Student: The target is a DUF3168 domain-containing protein: MDPQQELFTELLLNLRNKGYDVYDTFLPPEDTPYPFIYLADSQQTDDPNKSAVFGSVYQTIHVWHNNPKQRGALSGILLDIKRVCYGLEHTENFAWDVRNMNQRILPDNTTKIPLLHGLLELEFKFS

The starting minibinder is: SASEARKERILSFFEFIASVIRESGFLSREQKREQIERVADRVRARLEEEGFDTEELERLLREFLQ

In silico complex, binder last:
Amino acid sequence: MDPQQELFTELLLNLRNKGYDVYDTFLPPEDTPYPFIYLADSQQTDDPNKSAVFGSVYQTIHVWHNNPKQRGALSGILLDIKRVCYGLEHTENFAWDVRNMNQRILPDNTTKIPLLHGLLELEFKFS
Amino acid sequence: SASEARKERILSFFEFIASVIRESGFLSREQKREQIERVADRVRARLEEEGFDTEELERLLREFLQ
Repeated sequence: MDPQQELFTELLLNLRNKGYDVYDTFLPPEDTPYPFIYLADSQQTDDPNKSAVFGSVYQTIHVWHNNPKQRGALSGILLDIKRVCYGLEHTENFAWDVRNMNQRILPDNTTKIPLLHGLLELEFKFS
Repeated sequence: SASEARKERILSFFEFIASVIRESGFLSREQKREQIERVADRVRARLEEEGFDTEELERLLREFLQ
């Protein structure tokens, strides 16, 4: 039973079911259209000194968007992601609760085409 | 050239992801290092798969891990 894998699979499926292009690779195919979502590596930390199976999975979620003048469109995508995250209460072997979330929206100057970047950093508690 | 532009995009992706990991408020220093190294491994494999050298990646990686 792997909390990180169960969480990843559930996030991927739920976001794809909302119609989003979701990737777990660091770089999608060259011609991938914007917007797309990248589920970054997660990090598991178990709760020390507990007899029950408790812990956290820290998950970062990225959104690339190709129009910096449409921040409202990016905010809508981030809201959809947050709804999926907060609504995820159970996976096959674990119960989940979002304990912390940081959201950032950043300009992305690393390409010739101006991009807007959404970032969610989440702590998912599992039990 | 299209080839050089693709290499630059792969490296820019690494730089962006590594910088986000480095600024994380959730991860310990050791967890940040581990995640940056894993991203670097994926970028290295992609560069090699596409026939690009990895010299610039290794330089960037050292900068992010110091």

Tutor: All the structures and binding outcomes we discuss are computed, not measured.

Student: Would the binder bind better or worse after Glu34Ile?

Tutor: Neither; predicted binding is similar. In helix 2, isoleucine packs against target Gln43, which glutamate only grazes. Binder Arg38 trades its salt bridge with target Asp41 for a hydrogen bond to the target's Ser42 backbone. The starting sequence remains the working design.

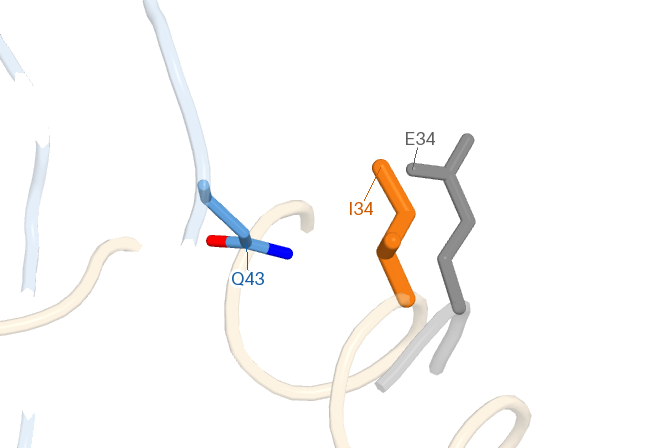
Glu34Ile beside target Gln43, with the old side chain gray, the new one orange and the target's residues blue. These views use one predicted model apiece and draw its polar contacts as dashes; a bond that most other predictions lack is treated as absent in the text.

Student: Can Phe13Tyr with Arg38His be regarded as beneficial?

Tutor: No, the pair is predicted to be inconsequential and is not kept. In helix 1, tyrosine retains the packing against target Phe26, Leu27 and Trp64 but loses Tyr38. In helix 2, histidine rests against target Asp41 without arginine's salt bridge.

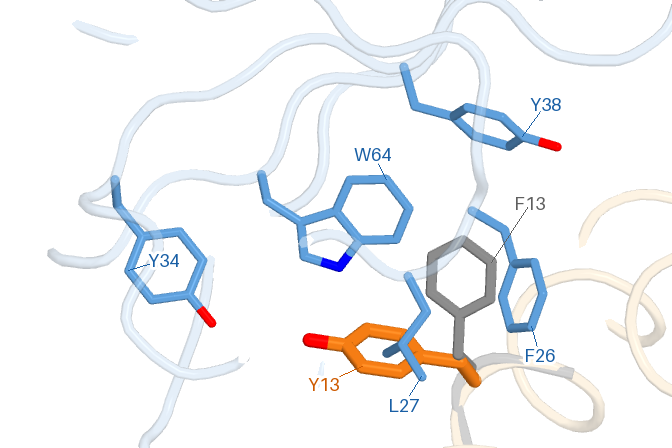
Phe13Tyr among target Phe26, Leu27, Tyr38 and Trp64.

Student: Do Ile17Met and Ser24Asn make a stronger binder or a weaker one?

Tutor: A much stronger one, by prediction, and it becomes the working design. In helix 1, flexible methionine keeps isoleucine's contacts with target Tyr38 and His62 but loses Trp64. In the following loop, asparagine packs against target Glu121, to which serine hydrogen-bonds. These contacts don't explain so large a gain, and neither change can be credited alone.

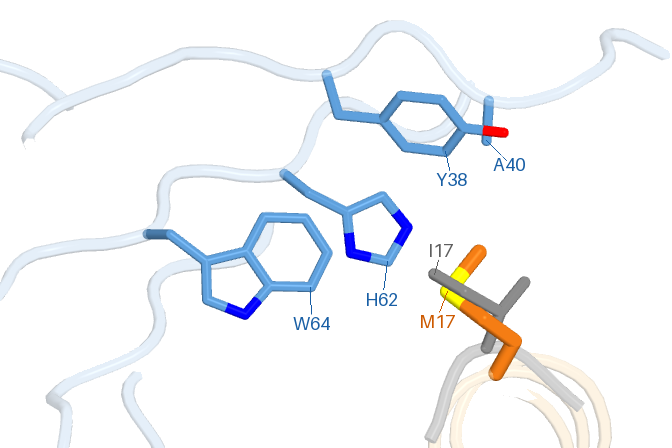
Ile17Met near target Tyr38, His62 and Trp64.

Student: What would you expect Ser12Asn and Val43Trp to do to binding?

Tutor: Probably nothing, so both are dropped. Tryptophan reaches from helix 2 to target Phe26 and Leu27, where valine has no lasting contact, while binder position 12 loses target Thr110. The effects may cancel, or both may be small.

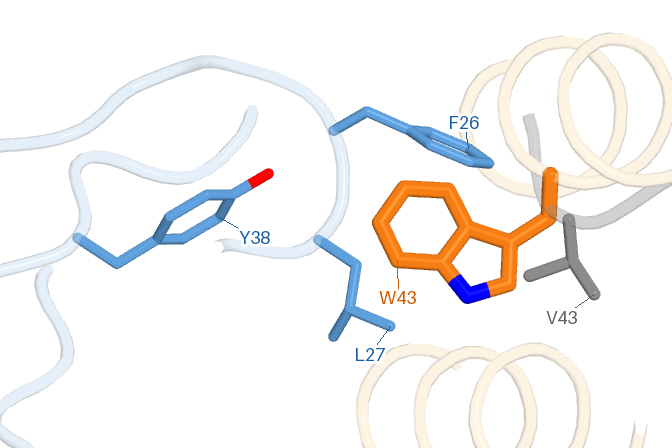
Val43Trp beside target Phe26, Leu27 and Tyr38.

Student: Say whether Arg42Lys with Arg62Ala hurts or helps.

Tutor: Neither, in the predictions, so the working design stands. Lysine keeps the positive charge in helix 2, along with arginine's salt bridge to target Asp41 and packing against target Phe26. Binder position 62, in helix 3, has no stable contact either way.

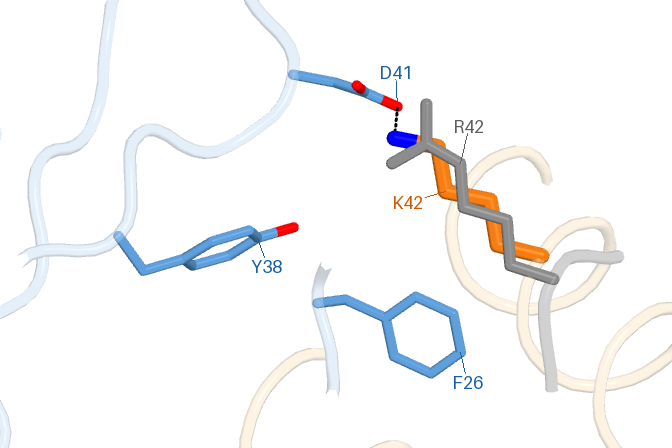
Arg42Lys with target Phe26, Tyr38 and Asp41.

Student: Would binding be better or worse after Glu23Asp, Asn24Arg and Val39Ile?

Tutor: Far worse, as modelled, and all are discarded. Beforehand, binder Asn24 packs against target Glu121, binder Glu23 skims target Arg104, and binder Val39 has no steady partner. Afterwards the binder cannot be placed reliably, so contacts cannot identify the cause.

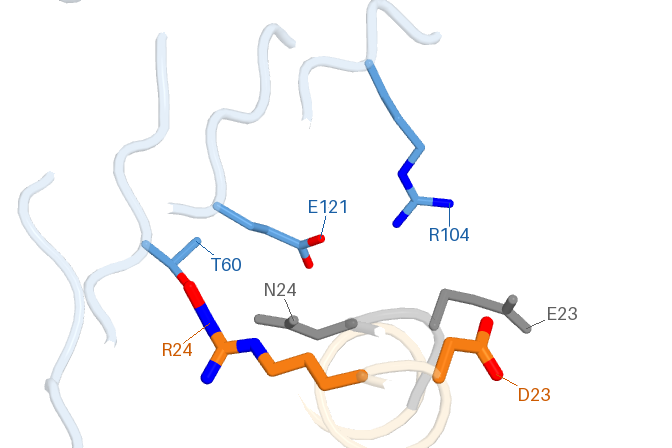
Asn24Arg and Glu23Asp with target Thr60, Arg104 and Glu121.

Student: Is Gln35Phe beneficial for engaging the target?

Tutor: No, it is predicted to be detrimental, so glutamine stays. In helix 2, it lightly touches target Asp41, Ser42 and Gln43. Phenylalanine packs against the latter two, but binder Arg38 loses its salt bridge and binder Ser12 loses target Thr110. A bulky, nonpolar ring may suit this polar patch poorly.

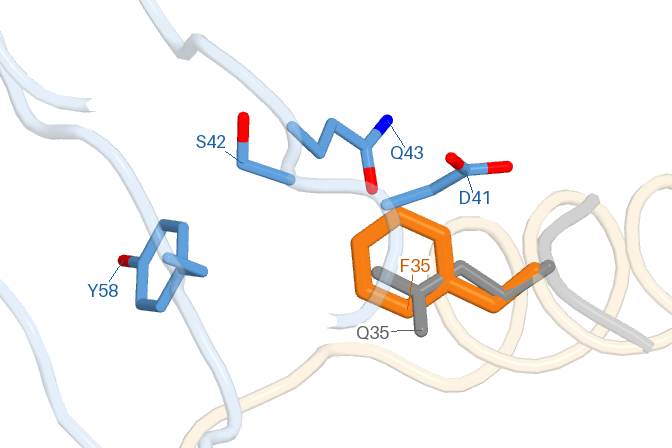
Gln35Phe beside target Asp41, Ser42 and Gln43.

Student: Which describes the design with Val20Ser, Glu23Asp and Arg46Val: stronger or weaker?

Tutor: Weaker, by prediction, and it is set aside. In helix 1, serine keeps valine's contact with target Leu119 but loses His62. In helix 2, binder Val46 only brushes target Phe26, where arginine packs. Aspartate gains a salt bridge to target Arg104, which apparently cannot offset the lost packing.

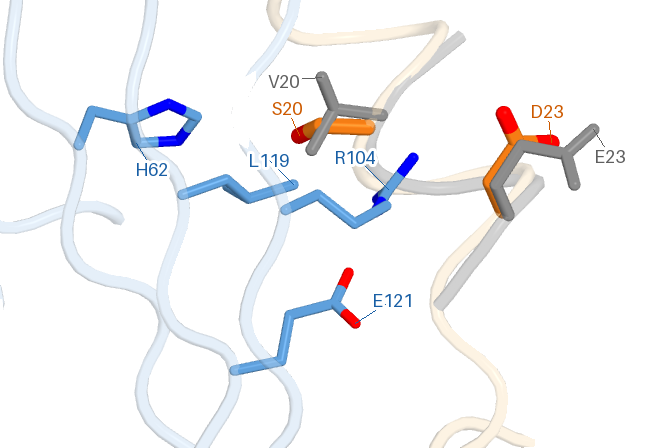
Val20Ser and Glu23Asp near target His62, Arg104 and Leu119.

Student: What should Phe16Arg do to binding strength, if anything?

Tutor: It is expected to strengthen binding, and it joins the working design. In helix 1, phenylalanine lies against target Trp64, Thr110 and His117. Arginine instead forms a salt bridge with target Asp108 and hydrogen bonds to the target's His117 and Pro107 backbone. Its charge and hydrogen-bond donors probably match this site better.

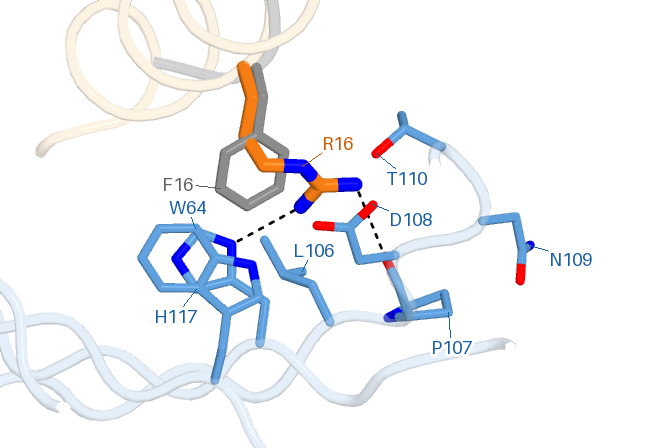
Phe16Arg among target Trp64, Pro107, Asp108 and His117.

Student: Does Val20Ser alone hurt or help?

Tutor: It hurts predicted binding badly, so valine stays. Valine packs against target Leu119, whereas the smaller, polar serine makes only glancing contacts there. Binder Arg16 also loses its hydrogen bonds to target Pro107 and His117, suggesting that valine helps seat helix 1 on the target's strands.

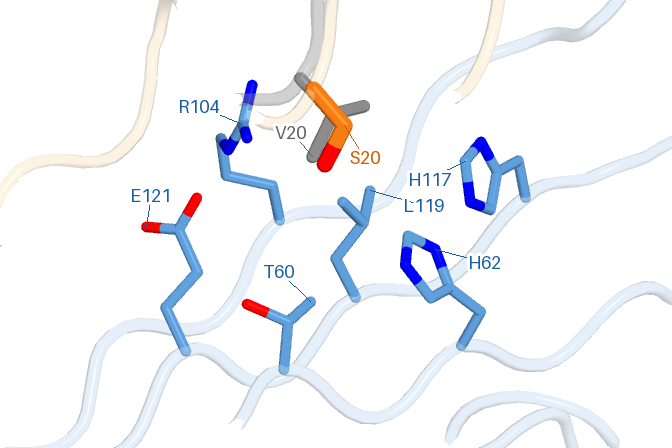
Val20Ser facing target Thr60, His62, Arg104, Leu119 and Glu121.

Student: Would the binder do better or worse with Gln35Ser and Arg42Lys?

Tutor: Neither; computed binding is similar, and the pair is not adopted. Serine turns a faint contact with target Gln43 into a hydrogen bond, while binder Glu34 and Arg38 lose theirs to that residue. Lysine again preserves arginine's contacts with target Phe26 and Asp41.

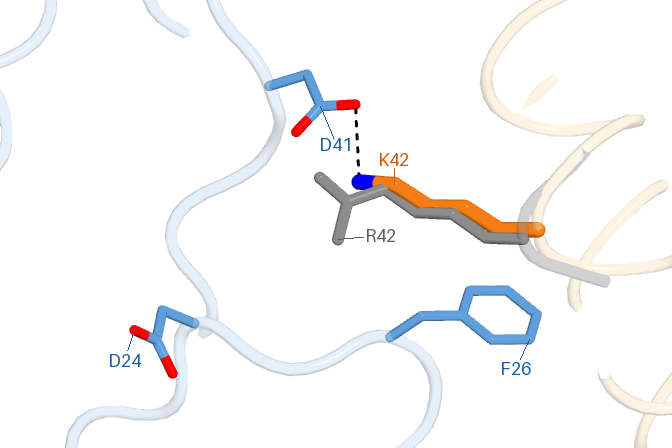
Arg42Lys near target Asp24, Phe26 and Asp41.

Student: Can Phe26His, Gln31Thr and Gln35Thr together be considered beneficial?

Tutor: No, they are predicted to be highly detrimental and are dropped. In the working design, the binder's loop residue Phe26 lies across target Tyr58, Asn100, Met101, Asn102 and Glu121, and binder Gln31 meets target Gln43. The altered binder has no dependable placement, leaving its contacts unknown.

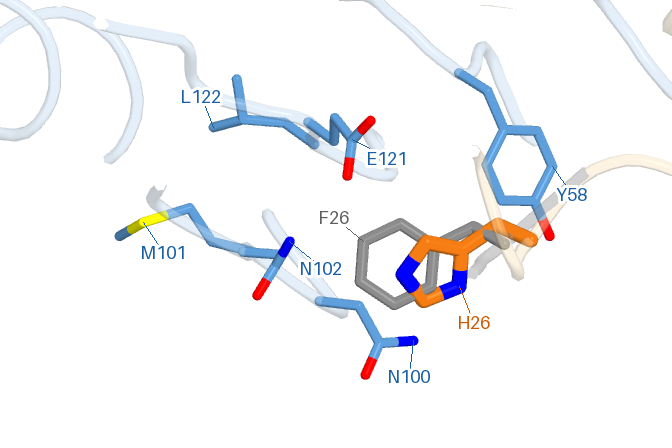
Phe26His with target Tyr58, Asn100, Met101, Asn102 and Glu121.

Student: Is a binder with Phe26His and Arg46Lys stronger or weaker than the working design?

Tutor: Weaker, as modelled, so it is not kept. Histidine retains target Tyr58, Asn100 and Glu121 but loses Met101 and Asn102. Lysine packs against target Phe26 just as arginine does. That points toward the smaller, more polar ring as the cause, though the changes are not separated.

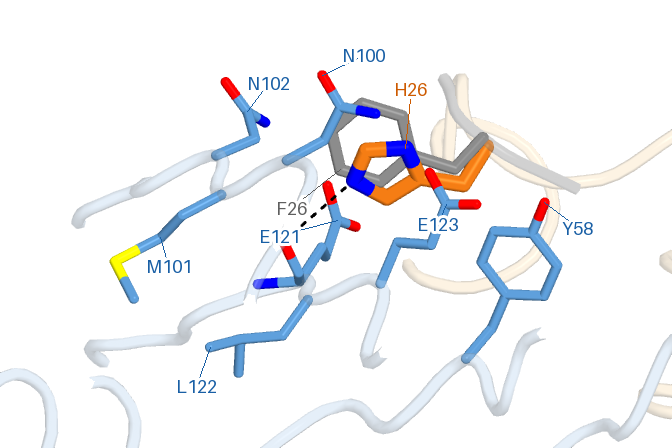
Phe26His beside target Tyr58, Asn100, Asn102 and Glu121.

Student: What effect would you expect from Met17Ala, Arg38His and Arg42His?

Tutor: Much weaker predicted binding, so none is carried forward. Alanine is too short to maintain methionine's packing against target His62 and Trp64. Binder His42 keeps target Phe26 but loses the salt bridge to target Asp41. Binder position 38 shifts its hydrogen bonding from target Ser42 and Gln43 to Asp41. Any of these could contribute.

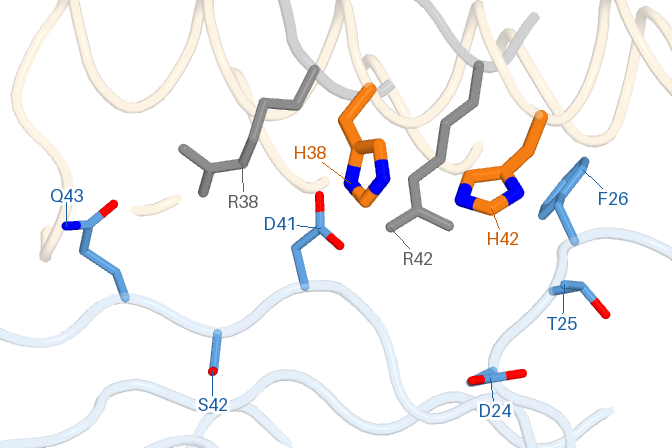
Arg38His and Arg42His near target Phe26, Asp41, Ser42 and Gln43.

Student: Say whether Glu23Asp by itself hurts or helps.

Tutor: Neither, according to the predictions, so glutamate stays. At the end of helix 1, aspartate forms a salt bridge with target Arg104, which glutamate scarcely touches. Such pairs often yield little because water competes for both charges.

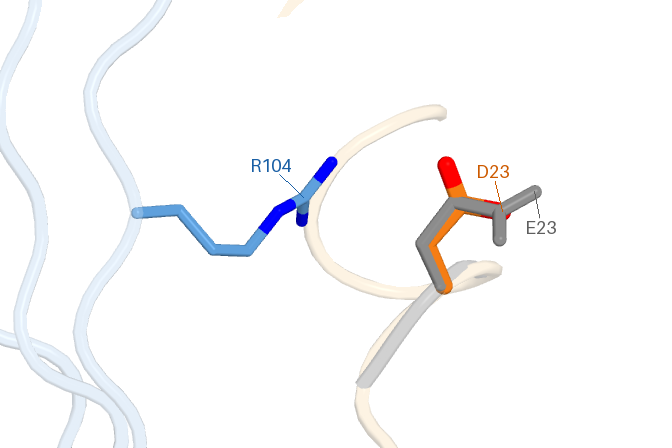
Glu23Asp beside target Arg104.

Student: Would binding be better or worse with Leu27Arg and Arg46Ile?

Tutor: Worse, the predictions suggest, and both are left out. In the binder's loop, leucine packs against target Gln43 and Tyr58, while arginine keeps only Tyr58, and neighbouring binder Phe26 loses target Asn102. Isoleucine still meets target Phe26, so disturbed loop packing is a plausible but unproven cause.

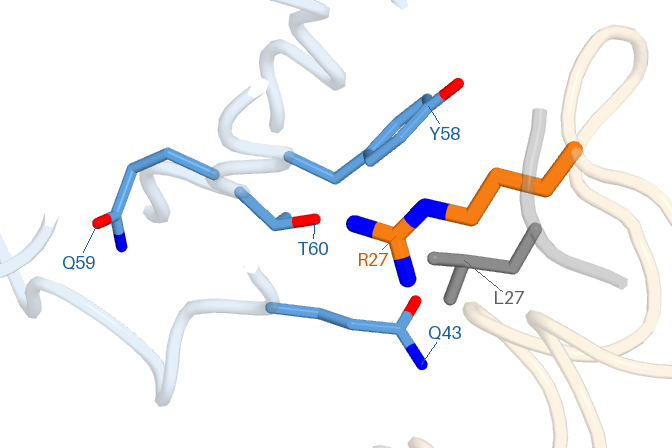
Leu27Arg near target Gln43 and Tyr58.

Student: Are Phe13Trp, Gly25Arg and Val43Ala beneficial for engaging the target?

Tutor: Yes, they are predicted to be, and this becomes the working design. The larger tryptophan keeps target Phe26, Leu27 and Tyr38 and adds Pro28 and Trp64. In the loop, arginine hydrogen-bonds to target Asn102, where glycine has no lasting contact. Alanine, like valine, touches target Phe26. The gain belongs to the three as a group.

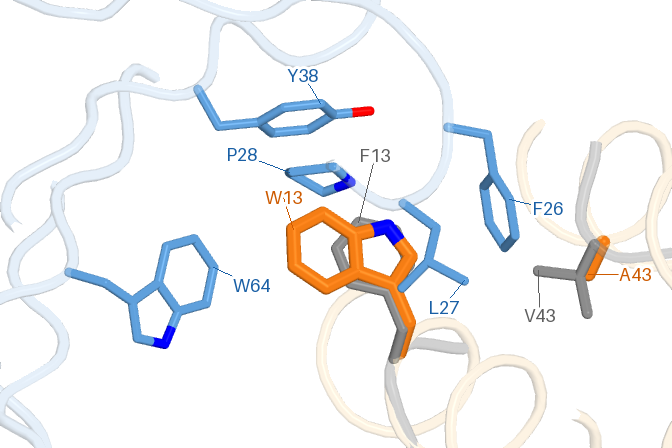
Phe13Trp and Val43Ala with target Phe26, Leu27, Pro28, Tyr38 and Trp64.

Student: Do Glu23Gln and Arg38Lys give a stronger binder or a weaker one?

Tutor: Neither; modelled binding is equivalent, so the working design holds. Glutamine turns a slight contact with target Arg104 into a hydrogen bond, while lysine gives up arginine's hydrogen bond to the target's Ser42 backbone.

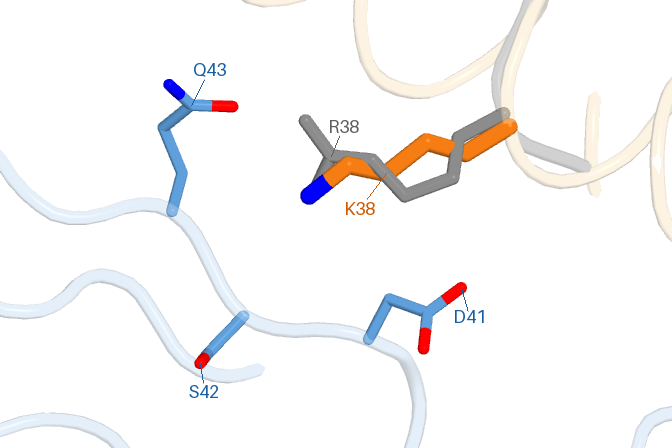
Arg38Lys beside target Asp41, Ser42 and Gln43.

Student: What would you expect Phe26Ile and Val39Asn to do, if anything?

Tutor: Probably nothing to predicted binding, and they are not retained. Isoleucine covers most of phenylalanine's patch, exchanging target Asn102 for Leu122, so an aromatic ring seems dispensable here. In helix 2, asparagine stays at the fringe like valine, just brushing target Phe26 and Asp41.

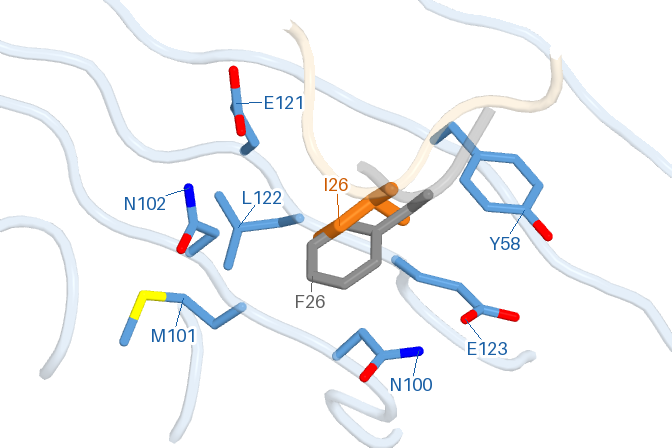
Phe26Ile among target Tyr58, Asn100, Met101, Glu121 and Leu122.

Student: Which design comes out best overall?

Tutor: The one carrying Phe13Trp, Phe16Arg, Ile17Met, Ser24Asn, Gly25Arg and Val43Ala: SASEARKERILSWFERMASVIRENRFLSREQKREQIERVADRARARLEEEGFDTEELERLLREFLQ

It is predicted to bind far better than the start, with a confidently modelled interface.

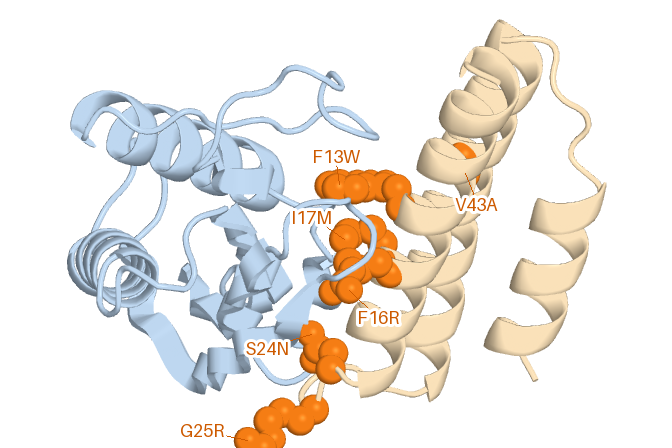
The final complex, with the target pale blue, the binder pale orange and side chains that differ from the start as orange spheres.

Student: What does this target want from a binder?

Tutor: The predictions favor hydrophobic packing along helix 1: an aromatic at binder position 13 against target Phe26, Leu27 and Trp64, methionine at 17 against target His62 and Trp64, and valine at 20 against target Leu119. Beside these, they favor arginine at binder position 16, facing target Asp108, the only gain traced to a single change.

In the binder's loop, they favor phenylalanine or isoleucine at 26 and leucine at 27, both against target Tyr58. Binder Asn24 and Arg25 meet target Glu121 and Asn102, although they, like binder Trp13 and Met17, are supported only in combination. In helix 2, either arginine or lysine at 42 spans target Phe26 and Asp41.

They disfavor serine at binder position 20 and phenylalanine at 35, and, less certainly because other changes accompany them, histidine at 26 or 42, alanine at 17 and arginine at 24 or 27. Extra contacts from binder positions 23 and 34 bring no clear predicted benefit, so preserving the hydrophobic packing comes first.